The target was a bacterial acyl-CoA dehydrogenase.

Target sequence: MNFTYSEDQLTYRDTVAALLSCEVTADSIRARWTSAQGIDANLTQQLADMGLNALLVPESCGGLGLSELDFILLAQECGRVALPEPLVENAMAATAMLSEVASSDLAAANQCQDTLKQIATGNASVACGHWINPYVNMADTSHWLLLPHGDEVHLVSTQTVDLIAQRSSDPSRRISKVNWQPSRGTKIAGGQQGAELWRSALNRGALGVAAQLIGLAESILRRAVVFTTDREQFGRPVGANQAVKHLLADCAVSLEFAKPVIARAAYAVANSPTRADWAVSHAKVAASYAALLTVRHGMQVHGAMGYTWECDLQIWMKRCWAIDKTWGDVGFHKNRIHEWLLNPNALMGAEHTFDKSGSPSDESNSQQGAG

Starting binder sequence: MVYIVFHYDSDDDSLSAEFLFPGDEEYEIAKDFKERNPDGKKILKDFLKNGKSIIGDENTFTVVVDFDDLFENS

Folding the sequences together gives this model.
């Protein structure tokens, strides 16, 4: 598949990037670590006023009705600033799931339509659980949770569950274990449709992480380049300079290779969601490789030049480590790619689901575990 | 101002890069090359999207990109 971004997509991205670069600083991120809410309510309202909450909401529910291809540019910008707010994850996973139910003939369709209208205006937030993630990010600051029970999809008021806070290596991530009880009143989908919704949520969550990983890595690389530029004035040995330049070059090449892979995955999710698994897993693997390489080489560049780490650099690096493991780690996605290569026709059907044991069902492969 | 020289070699199907900082021996050569060949970012992005379709009779290409410009999507 081949595509180009429109001028409107690029203009909207640039406007959002300008707001994020102004409002999301290392100091503002650290301020969230000591706040009770863990989020910036003023920034959250500004992002809603710009239409970010509405971007993936259908027009029939008061949204902009745009696609994942439009959104991944913004997800990358969110990654560049290490945005603590769960905007990308909630928009990519929760909004799509609610939209599928809202457009169906299911009994929960009107409830999901009403929820989407509140998302579009910034008046409600919905966090998305998944069997592949042991914890729910920002559940404690969300109004609603999407939670799995087997193949069932449940929309649950956060006020009715028990949240058990968990420690994250990234202080910006407020993760919780959710103790809850499924009921007839919370179920919004089940059976084969529920299973497909969870598979689709996995793909959208992984795509959103892949885009953010690239943004994070670009910021780490820029910091390393600025650091190196400042040190060229000290007349360092030519051999040490060449080693630093090779470390930076490997990162730049890896990042440039990952970007079109992510864009192809976004196109696949937007246009052929039941056939997107391979493209999404390829994007997650490529983004993970580029981001973790850039973390390692960014560390080496600072260490090799006899300089202590900046405190700010840790924000981006810890975010990379934390989200790299969400929505399937590299091992999960590599195995899903391997299954596609062995039997691509079997994986194109609607029957492929993940269960609570973390193994995808298919007709042709060895059992795969996921967390 | 920092430049990146990207080089593709079809013999081993490899893309490589080299960073050039102010004061590097090749810096002024790369700066002049970029000024005379301003489409380097576009050539690189089109290659990464389309693969070998831009090679034609050439087995290699070399482009120079401003590092800050590289992060702009277009």
């Amino acid at each position: 598949m081949n595509f180009t971004y429109s001028e409107d997509q690029l203009t909207y991205r640039d406007t959002v990037a300008a707001l994020l670069s102004c409002e999301v600083t290392a100091d503002s991120i650290r301020a969230r670590w000591t706040s009770a809410q863990g989020i910036d309510a003023n920034l959250t309202q500004q992002l809603a006023d710009m239409g970010l909450n509405a971007l993936l909401v259908p027009e029939s529910c008061g949204g902009l009705g745009l696609s994942e291809l439009d959104f991944i540019l913004l997800a990358q910008e969110c990654g560049r600033v290490a945005l603590p707010e769960p905007l990308v994850e909630n928009a990519m996973a929760a909004t799509a799931m609610l939209s599928e139910v809202a457009s169906s003939d299911l009994a929960a369709a009107n409830q999901c339509q009403d929820t989407l209208k509140q998302i579009a205006t910034g008046n409600a937030s919905v966090a998305c659980g998944h069997w592949i993630n042991p914890y729910v990010n920002m559940a404690d600051t969300s109004h609603w949770l999407l939670l799995p029970h087997g193949d069932e999809v449940h929309l649950v008021s956060t006020q009715t569950v028990d949240l058990i806070a968990q420690r994250s290596s990234d202080p910006s991530r407020r993760i919780s274990k959710v103790n809850w009880q499924p009921s007839r009143g919370t179920k919004i989908a089940g059976g084969q449709q529920g299973a497909e919704l969870w598979r689709s949520a996995l793909n959208r969550g992984a795509l959103g992480v892949a885009a953010q990983l690239i943004g994070l890595a670009e910021s780490i690389l820029r910091r390393a380049v600025v650091f190196t530029t400042d040190r060229e004035q000290f007349g360092r040995p030519v051999g040490a300079n060449q080693a630093v330049k090779h470390l930076l070059a490997d990162c730049a090449v890896s990042l440039e290779f990952a970007k079109p892979v992510i864009a192809r995955a976004a196109y696949a999710v937007a246009n052929s969601p039941t056939r997107a698994d391979w493209a999404v897993s390829h994007a997650k693997v490529a983004a993970s490789y580029a981001a973790l390489l850039t973390v390692r080489h960014g560390m080496q560049v600072h260490g090799a030049m006899g300089y202590t780490w900046e405190c700010d650099l840790q924000i981006w690096m810890k975010r990379c480590w934390a989200i790299d493991k969400t929505w399937g780690d590299v091992g999960f996605h590599k195995n899903r790619i391997h299954e596609w290569l062995l039997n691509p026709n079997a994986l194109m059907g609607a029957e492929h689901t993940f269960d609570k044991s973390g193994s995808p069902s298919d007709e042709s492969n060895s059992q795969q575990g996921a967390g | 101002m920092v430049y990146i020289v990207f080089h593709y070699d079809s013999d081993d199907d490899s893309l490589s890069a080299e960073f050039l900082f102010p004061g590097d021996e090749e810096y002024e050569i790369a700066k002049d090359f970029k000024e005379r060949n301003p489409d380097g970012k576009k050539i690189l992005k089109d290659f990464l999207k389309n693969g070998k379709s831009i090679i034609g009779d050439e087995n290699t290409f070399t482009v120079v990109v401003d590092f800050d410009d590289l992060f702009e999507n277009s």

Nothing was measured experimentally; all structures and binding outcomes are computational predictions.

The first design combined Phe19→Leu and Phe67→Trp. Phe19, on the binder's second strand, had rested against target Val225, Leu248, Ala249 and Ala252, and Phe67, on its third helix, against target Leu221, Arg222 and Val225. This form was predicted to perform worse than the starting binder, which remained the current lead. It could not be placed reliably on the target. Leucine may have underfilled one part of this largely nonpolar surface, or tryptophan crowded the other.

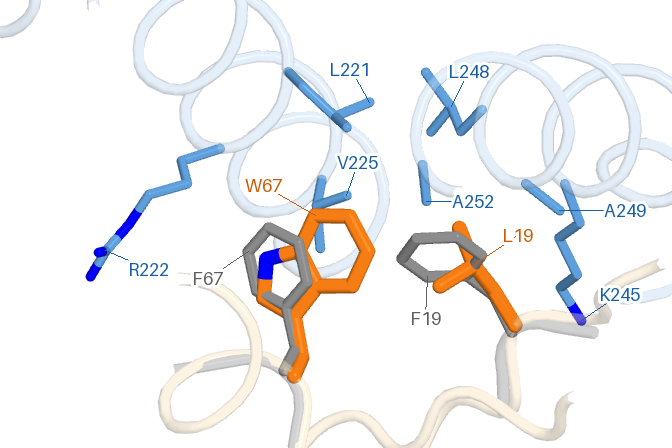
Binder Phe19→Leu and Phe67→Trp near target Leu221, Val225 and Leu248, with old side chains gray, new ones orange and target residues blue. Dashes in these pictures mark polar contacts in a single prediction; the discussion ignores those that don't recur across predictions.

The next design carried Phe6→Tyr and Asn73→His. The binder's first-strand Phe6 had touched target Val253, while its tail residue Asn73 only grazed target Arg13. Benchmarked against the current lead, the variant ranked lower for predicted binding and was dropped. Its position was uncertain, so a hydroxyl poorly suited to the neighbouring valine was only one possible cause.

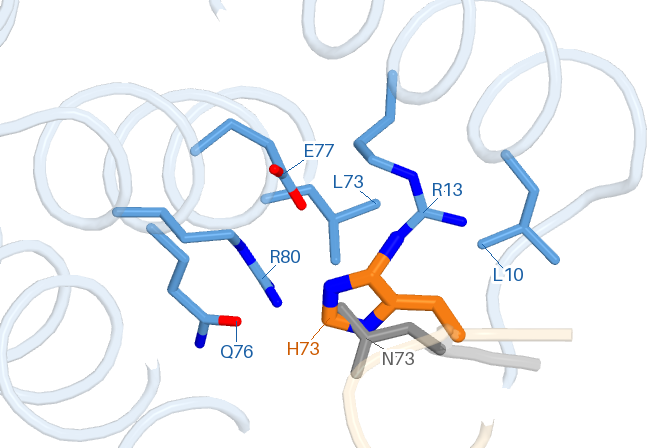
Binder Asn73→His near target Arg13, Gln76 and Arg80.

Phe19→Tyr, Leu48→Met and Phe67→Leu came together. Both phenylalanines had contacted target Val225 and its neighbours. Leu48, on the binder's second helix, had lain against target Glu256 and Phe257, its backbone hydrogen-bonded to target Arg264. The mutations were expected to leave the binder holding far less tightly, and none was kept. No dependable binding arrangement emerged. Burying a hydroxyl, losing an aromatic ring or introducing a more flexible chain could each have disturbed the packing.

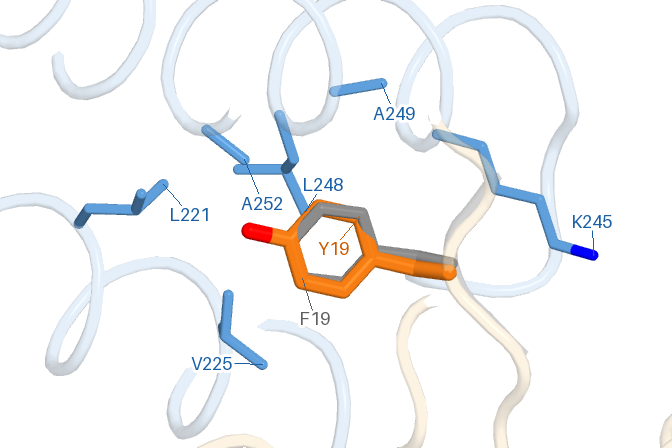
Binder Phe19→Tyr near target Val225, Leu248, Ala249 and Ala252.

Another design joined Phe21→Leu, Phe71→Asp and Asn73→Asp. The binder's loop residue Phe21 had covered target Thr228, Thr229, Glu232 and Lys245. Its third-helix Phe71 had met target Glu218 and Leu221, with a backbone hydrogen bond to target Arg80, and its Asn73 had brushed target Arg13. Against the target, this form performed worse in prediction than the current lead and was set aside. Its contacts could not be established, but aspartate at position 71 plausibly traded nonpolar packing for repulsion from target Glu218.

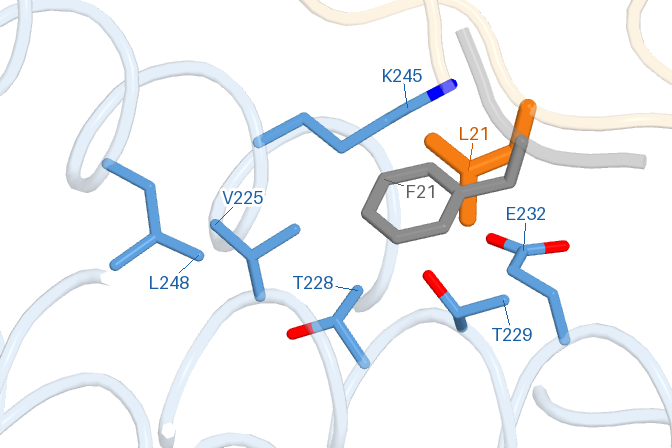
Binder Phe21→Leu near target Thr228, Thr229, Glu232 and Lys245.

Asp68→Glu, Phe71→Leu and Ser74→Asn altered the binder's third helix and tail. Asp68 had formed a salt bridge with target Arg222, Phe71 had leaned on target Glu218 and Leu221, and Ser74 had no regular partner. The variant ranked above the current lead for predicted binding, and all three mutations were carried forward. Binder Glu68 kept the salt bridge, while Leu71 retained the backbone bond to target Arg80 and sat against target Glu218 and Arg222. In the tail, Asn74 reached target Leu10 and Asn73 gained a hydrogen bond to target Gln76. A better-seated helix end may have engaged the tail, though no single mutation could be credited.

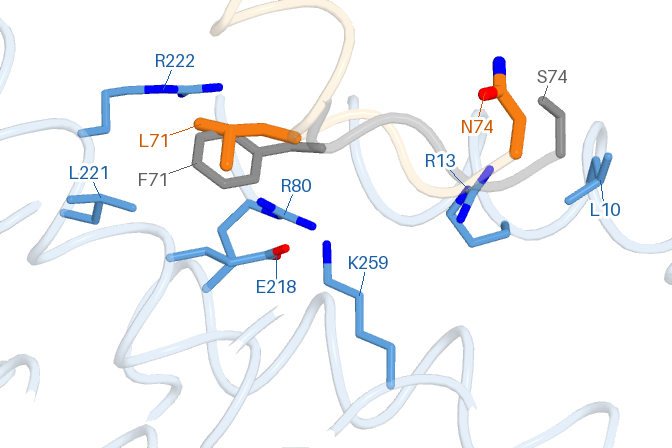
Binder Phe71→Leu and Ser74→Asn near target Leu10, Arg80, Glu218 and Arg222.

Lys34→Leu, Lys49→Arg and Glu72→Ser followed. Binder Lys34 and Glu72 had made no lasting contact, and second-helix Lys49 had skimmed target Asn2, Phe3, Thr4 and Pro260. By prediction, the binder probably held about as tightly as before, so the current lead stayed. Arg49 made only glancing contacts, as did Ser72 with target Arg13, and Leu34 made none. Binder Glu18 gained a salt bridge to target Lys245, while binder Phe21 exchanged target Thr228 and Glu232 for Gly239. These shifts may have cancelled out.

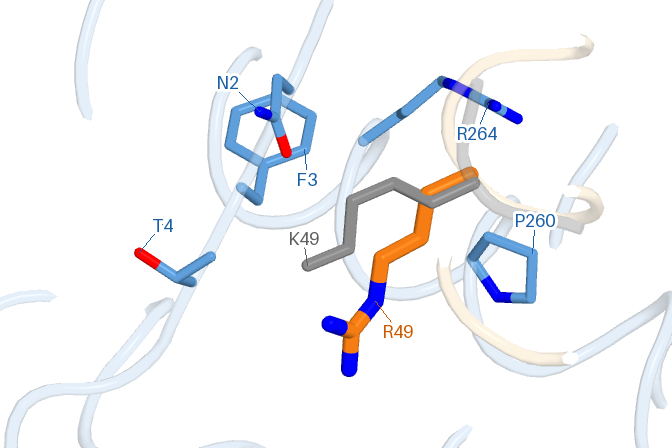
Binder Lys49→Arg near target Phe3, Pro260 and Arg264.

His7→Arg, Ile29→Ser and Ser53→Ala changed the binder's first strand, first helix and a loop, at positions without sustained target contact. This form was predicted to perform better than the current lead and replaced it. The new residues did not engage the target either, so the contacts did not explain the gain.

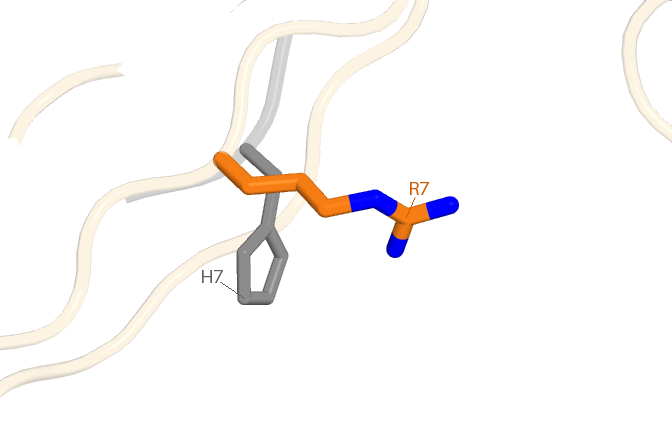
Binder His7→Arg, with no target residue close enough to draw.

Next came Phe21→Gly, Glu68→Asp and Asn74→Ser. Binder Phe21 had lain on target Thr229, Lys245 and Leu248, Glu68 had packed and paired with target Arg222, and Asn74 now only brushed target Tyr5, Leu10 and Arg13. Benchmarked against the current lead, the variant ranked far lower for computed binding and was discarded. Gly21 scarcely reached target Lys245 and Asp68 lost its partner, although binder Ser74 met target Leu10 and binder Phe6 settled against target Val253. Losing the ring and the salt bridge probably outweighed those additions.

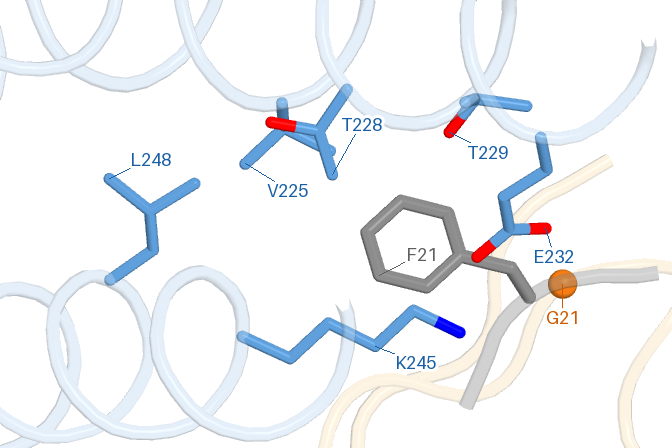
Binder Phe21→Gly near target Thr229, Lys245 and Leu248.

Ala17→Leu was paired with Leu71→Gln. Ala17, on the binder's second strand, had faced target Ala249, and Leu71 had touched target Glu218 and Arg222. The pair was expected to leave binding far weaker than the current lead's and was not retained. Leu17 contacted target Ala249 and Val253. Gln71 kept the bond to target Arg80 but swapped its packing for a hydrogen bond to the backbone of target Glu218, and the binder's tail added contacts with target Leu10, Gln76 and Lys259. Despite these additions, leucine may have been too bulky for a close approach, or glutamine's new bond too little repayment for shedding water.

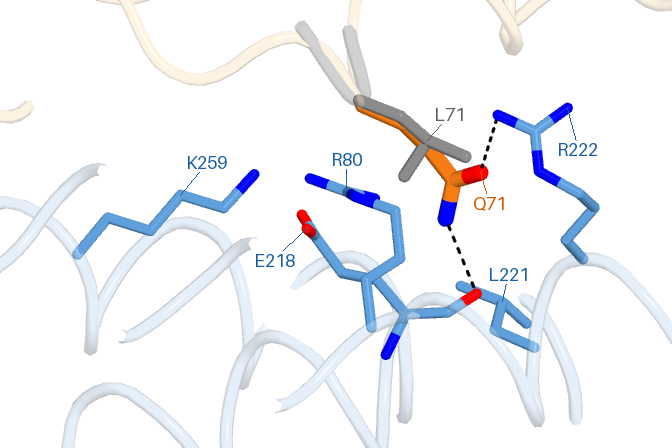
Binder Leu71→Gln near target Arg80, Glu218 and Arg222.

A further design contained Phe6→Val, Phe19→Tyr and Lys49→Tyr. Binder Phe19 had occupied the nonpolar patch around target Leu248. Phe6 had lightly touched target Val253 and Glu256, and Lys49 had skimmed the area around target Phe3 and Pro260. Against the target, this form was predicted to perform far worse than the current lead, which stood. No trustworthy placement was found. Both designs containing Tyr19 had now fared very poorly, suggesting that the patch disfavored a hydroxyl, although neither isolated that mutation.

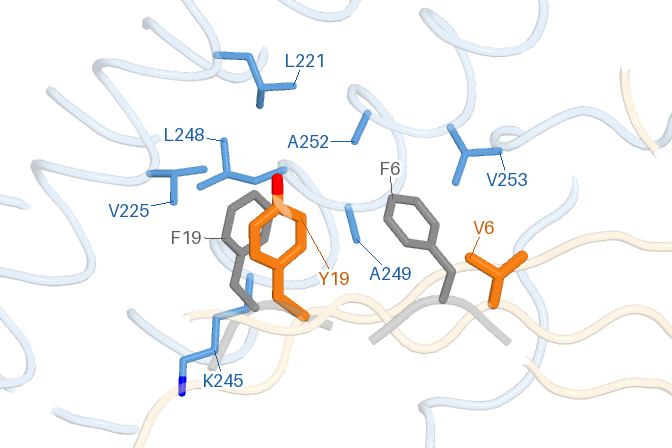
Binder Phe19→Tyr and Phe6→Val near target Val225, Leu248, Ala252 and Val253.

Phe21→Trp, Leu44→Ala and Glu68→Lys were then combined. Binder Phe21 had contacted target Thr229, Lys245 and Leu248, Glu68 had paired with target Arg222, and Leu44 had no consistent target partner. The variant ranked far below the current lead for predicted binding and was dropped. Its bound arrangement was unresolved. Lysine facing arginine would likely turn attraction into repulsion, but tryptophan's bulk or weakened packing within the binder around position 44 could also have contributed.

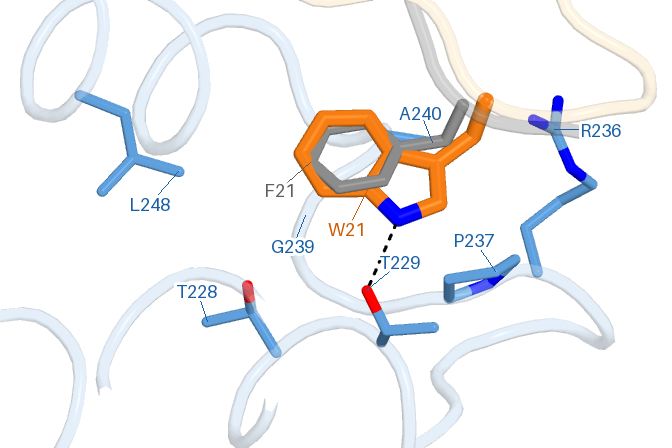
Binder Phe21→Trp near target Thr228, Thr229, Gly239 and Leu248.

Phe6→Met, Phe21→Tyr and Pro22→Glu formed the next design. Binder Phe6 had grazed target Val253 and Glu256, Phe21 had rested on target Thr229, Lys245 and Leu248, and Pro22 had made no stable contact. The mutations were expected to leave the binder holding less tightly, and the current lead was kept. Met6 touched target Ala252, Glu22 brushed target Pro237, and binder Asn74 met target Leu10. Tyr21 hydrogen-bonded to target Thr228 and lay against it, Thr229 and Gly239. The ring's departure from target Lys245 and Leu248 may have cost more than the bond supplied.

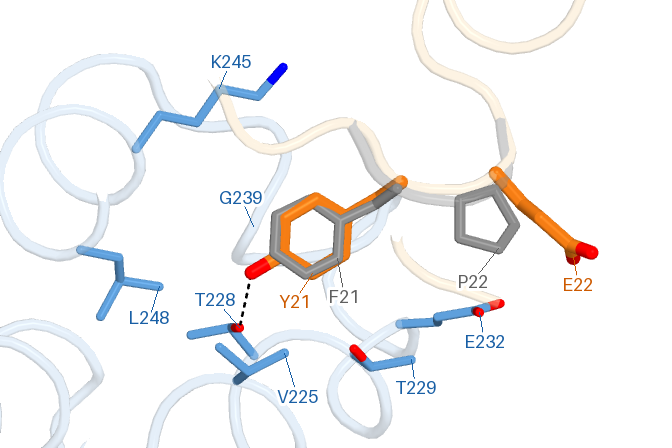
Binder Phe21→Tyr and Pro22→Glu near target Thr228, Thr229, Gly239 and Lys245.

Glu68→Asp and Leu71→Phe restored two starting residues. Binder Glu68 and Leu71 had both packed against target Arg222, with the leucine also touching target Glu218. This form performed worse in prediction than the current lead and was not adopted. Asp68 kept the salt bridge without the additional packing, and Phe71 had the same partners as leucine. Glutamate's reach, leucine's fit or both therefore probably contributed to the earlier gain.

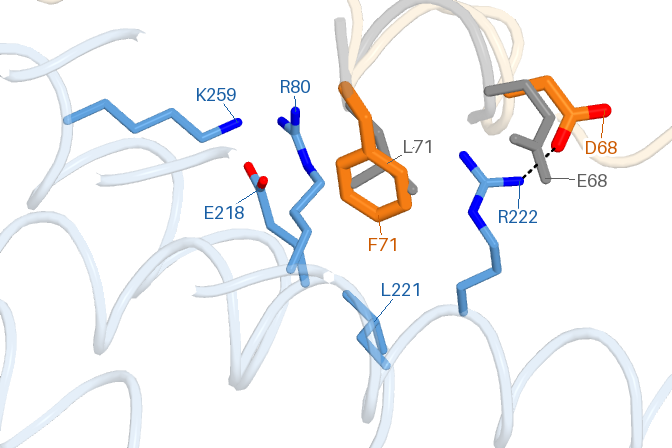
Binder Leu71→Phe and Glu68→Asp near target Arg80, Glu218 and Arg222.

Leu20→Ile accompanied Lys49→Phe. The binder's second-strand Leu20 had not engaged the target, and its Lys49 had only skimmed target Asn2, Phe3, Pro260 and Arg264. Benchmarked against the current lead, the variant ranked higher for predicted binding, and both mutations were kept. Phe49 nestled against target Phe3, Lys259, Pro260 and Ala263. Binder Asn50 now touched target Asn2 and hydrogen-bonded to the backbone of target Phe3, while binder Asn74 met target Leu10. An aromatic ring probably suited this mostly nonpolar site, bordered by positive charges, better than lysine did. Ile20 stayed out of contact, though an indirect contribution remained possible.

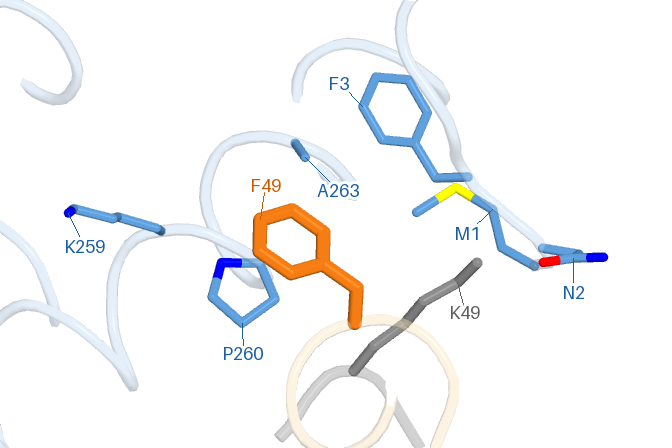
Binder Lys49→Phe near target Phe3, Lys259, Pro260 and Ala263.

That design was the best overall, with a confidently modelled interface and predicted binding far better than the start's. It carried His7→Arg, Leu20→Ile, Ile29→Ser, Lys49→Phe, Ser53→Ala, Asp68→Glu, Phe71→Leu and Ser74→Asn.

Final binder sequence: MVYIVFRYDSDDDSLSAEFIFPGDEEYESAKDFKERNPDGKKILKDFLFNGKAIIGDENTFTVVVDFEDLLENN

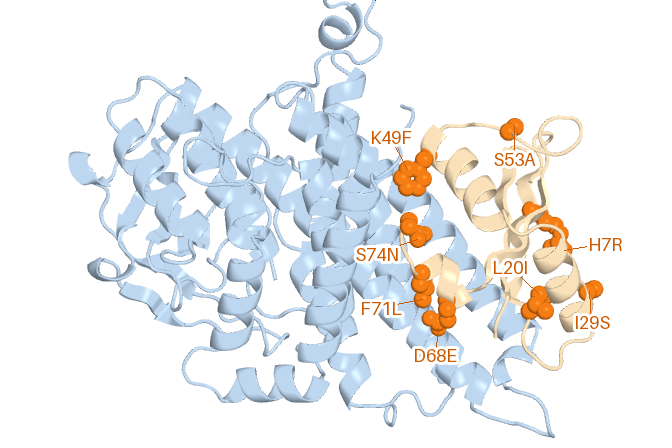
The final complex, with the target pale blue, the binder pale orange and side chains differing from the start shown as orange spheres.

The predictions favored phenylalanine at binder positions 19, 21 and 67, covering the target's helical surface around Val225, Lys245 and Leu248, and a small residue at position 17 opposite target Ala249. They also favored binder Phe49 against target Phe3 and Pro260, binder Glu68 paired with target Arg222, and binder Leu71 beside target Glu218. Around these, the best design retained binder Leu15 and Leu48 against target Phe257, with salt bridges from binder Asp24 and Lys45 to target Lys245 and Glu256, respectively. Disfavored designs included those with tyrosine at binder position 19, any tested replacement at 21 or 67, extra bulk at 17, a positive charge at 68 or a polar side chain at 71. Because mutations always came in groups, each of these preferences remained an inference.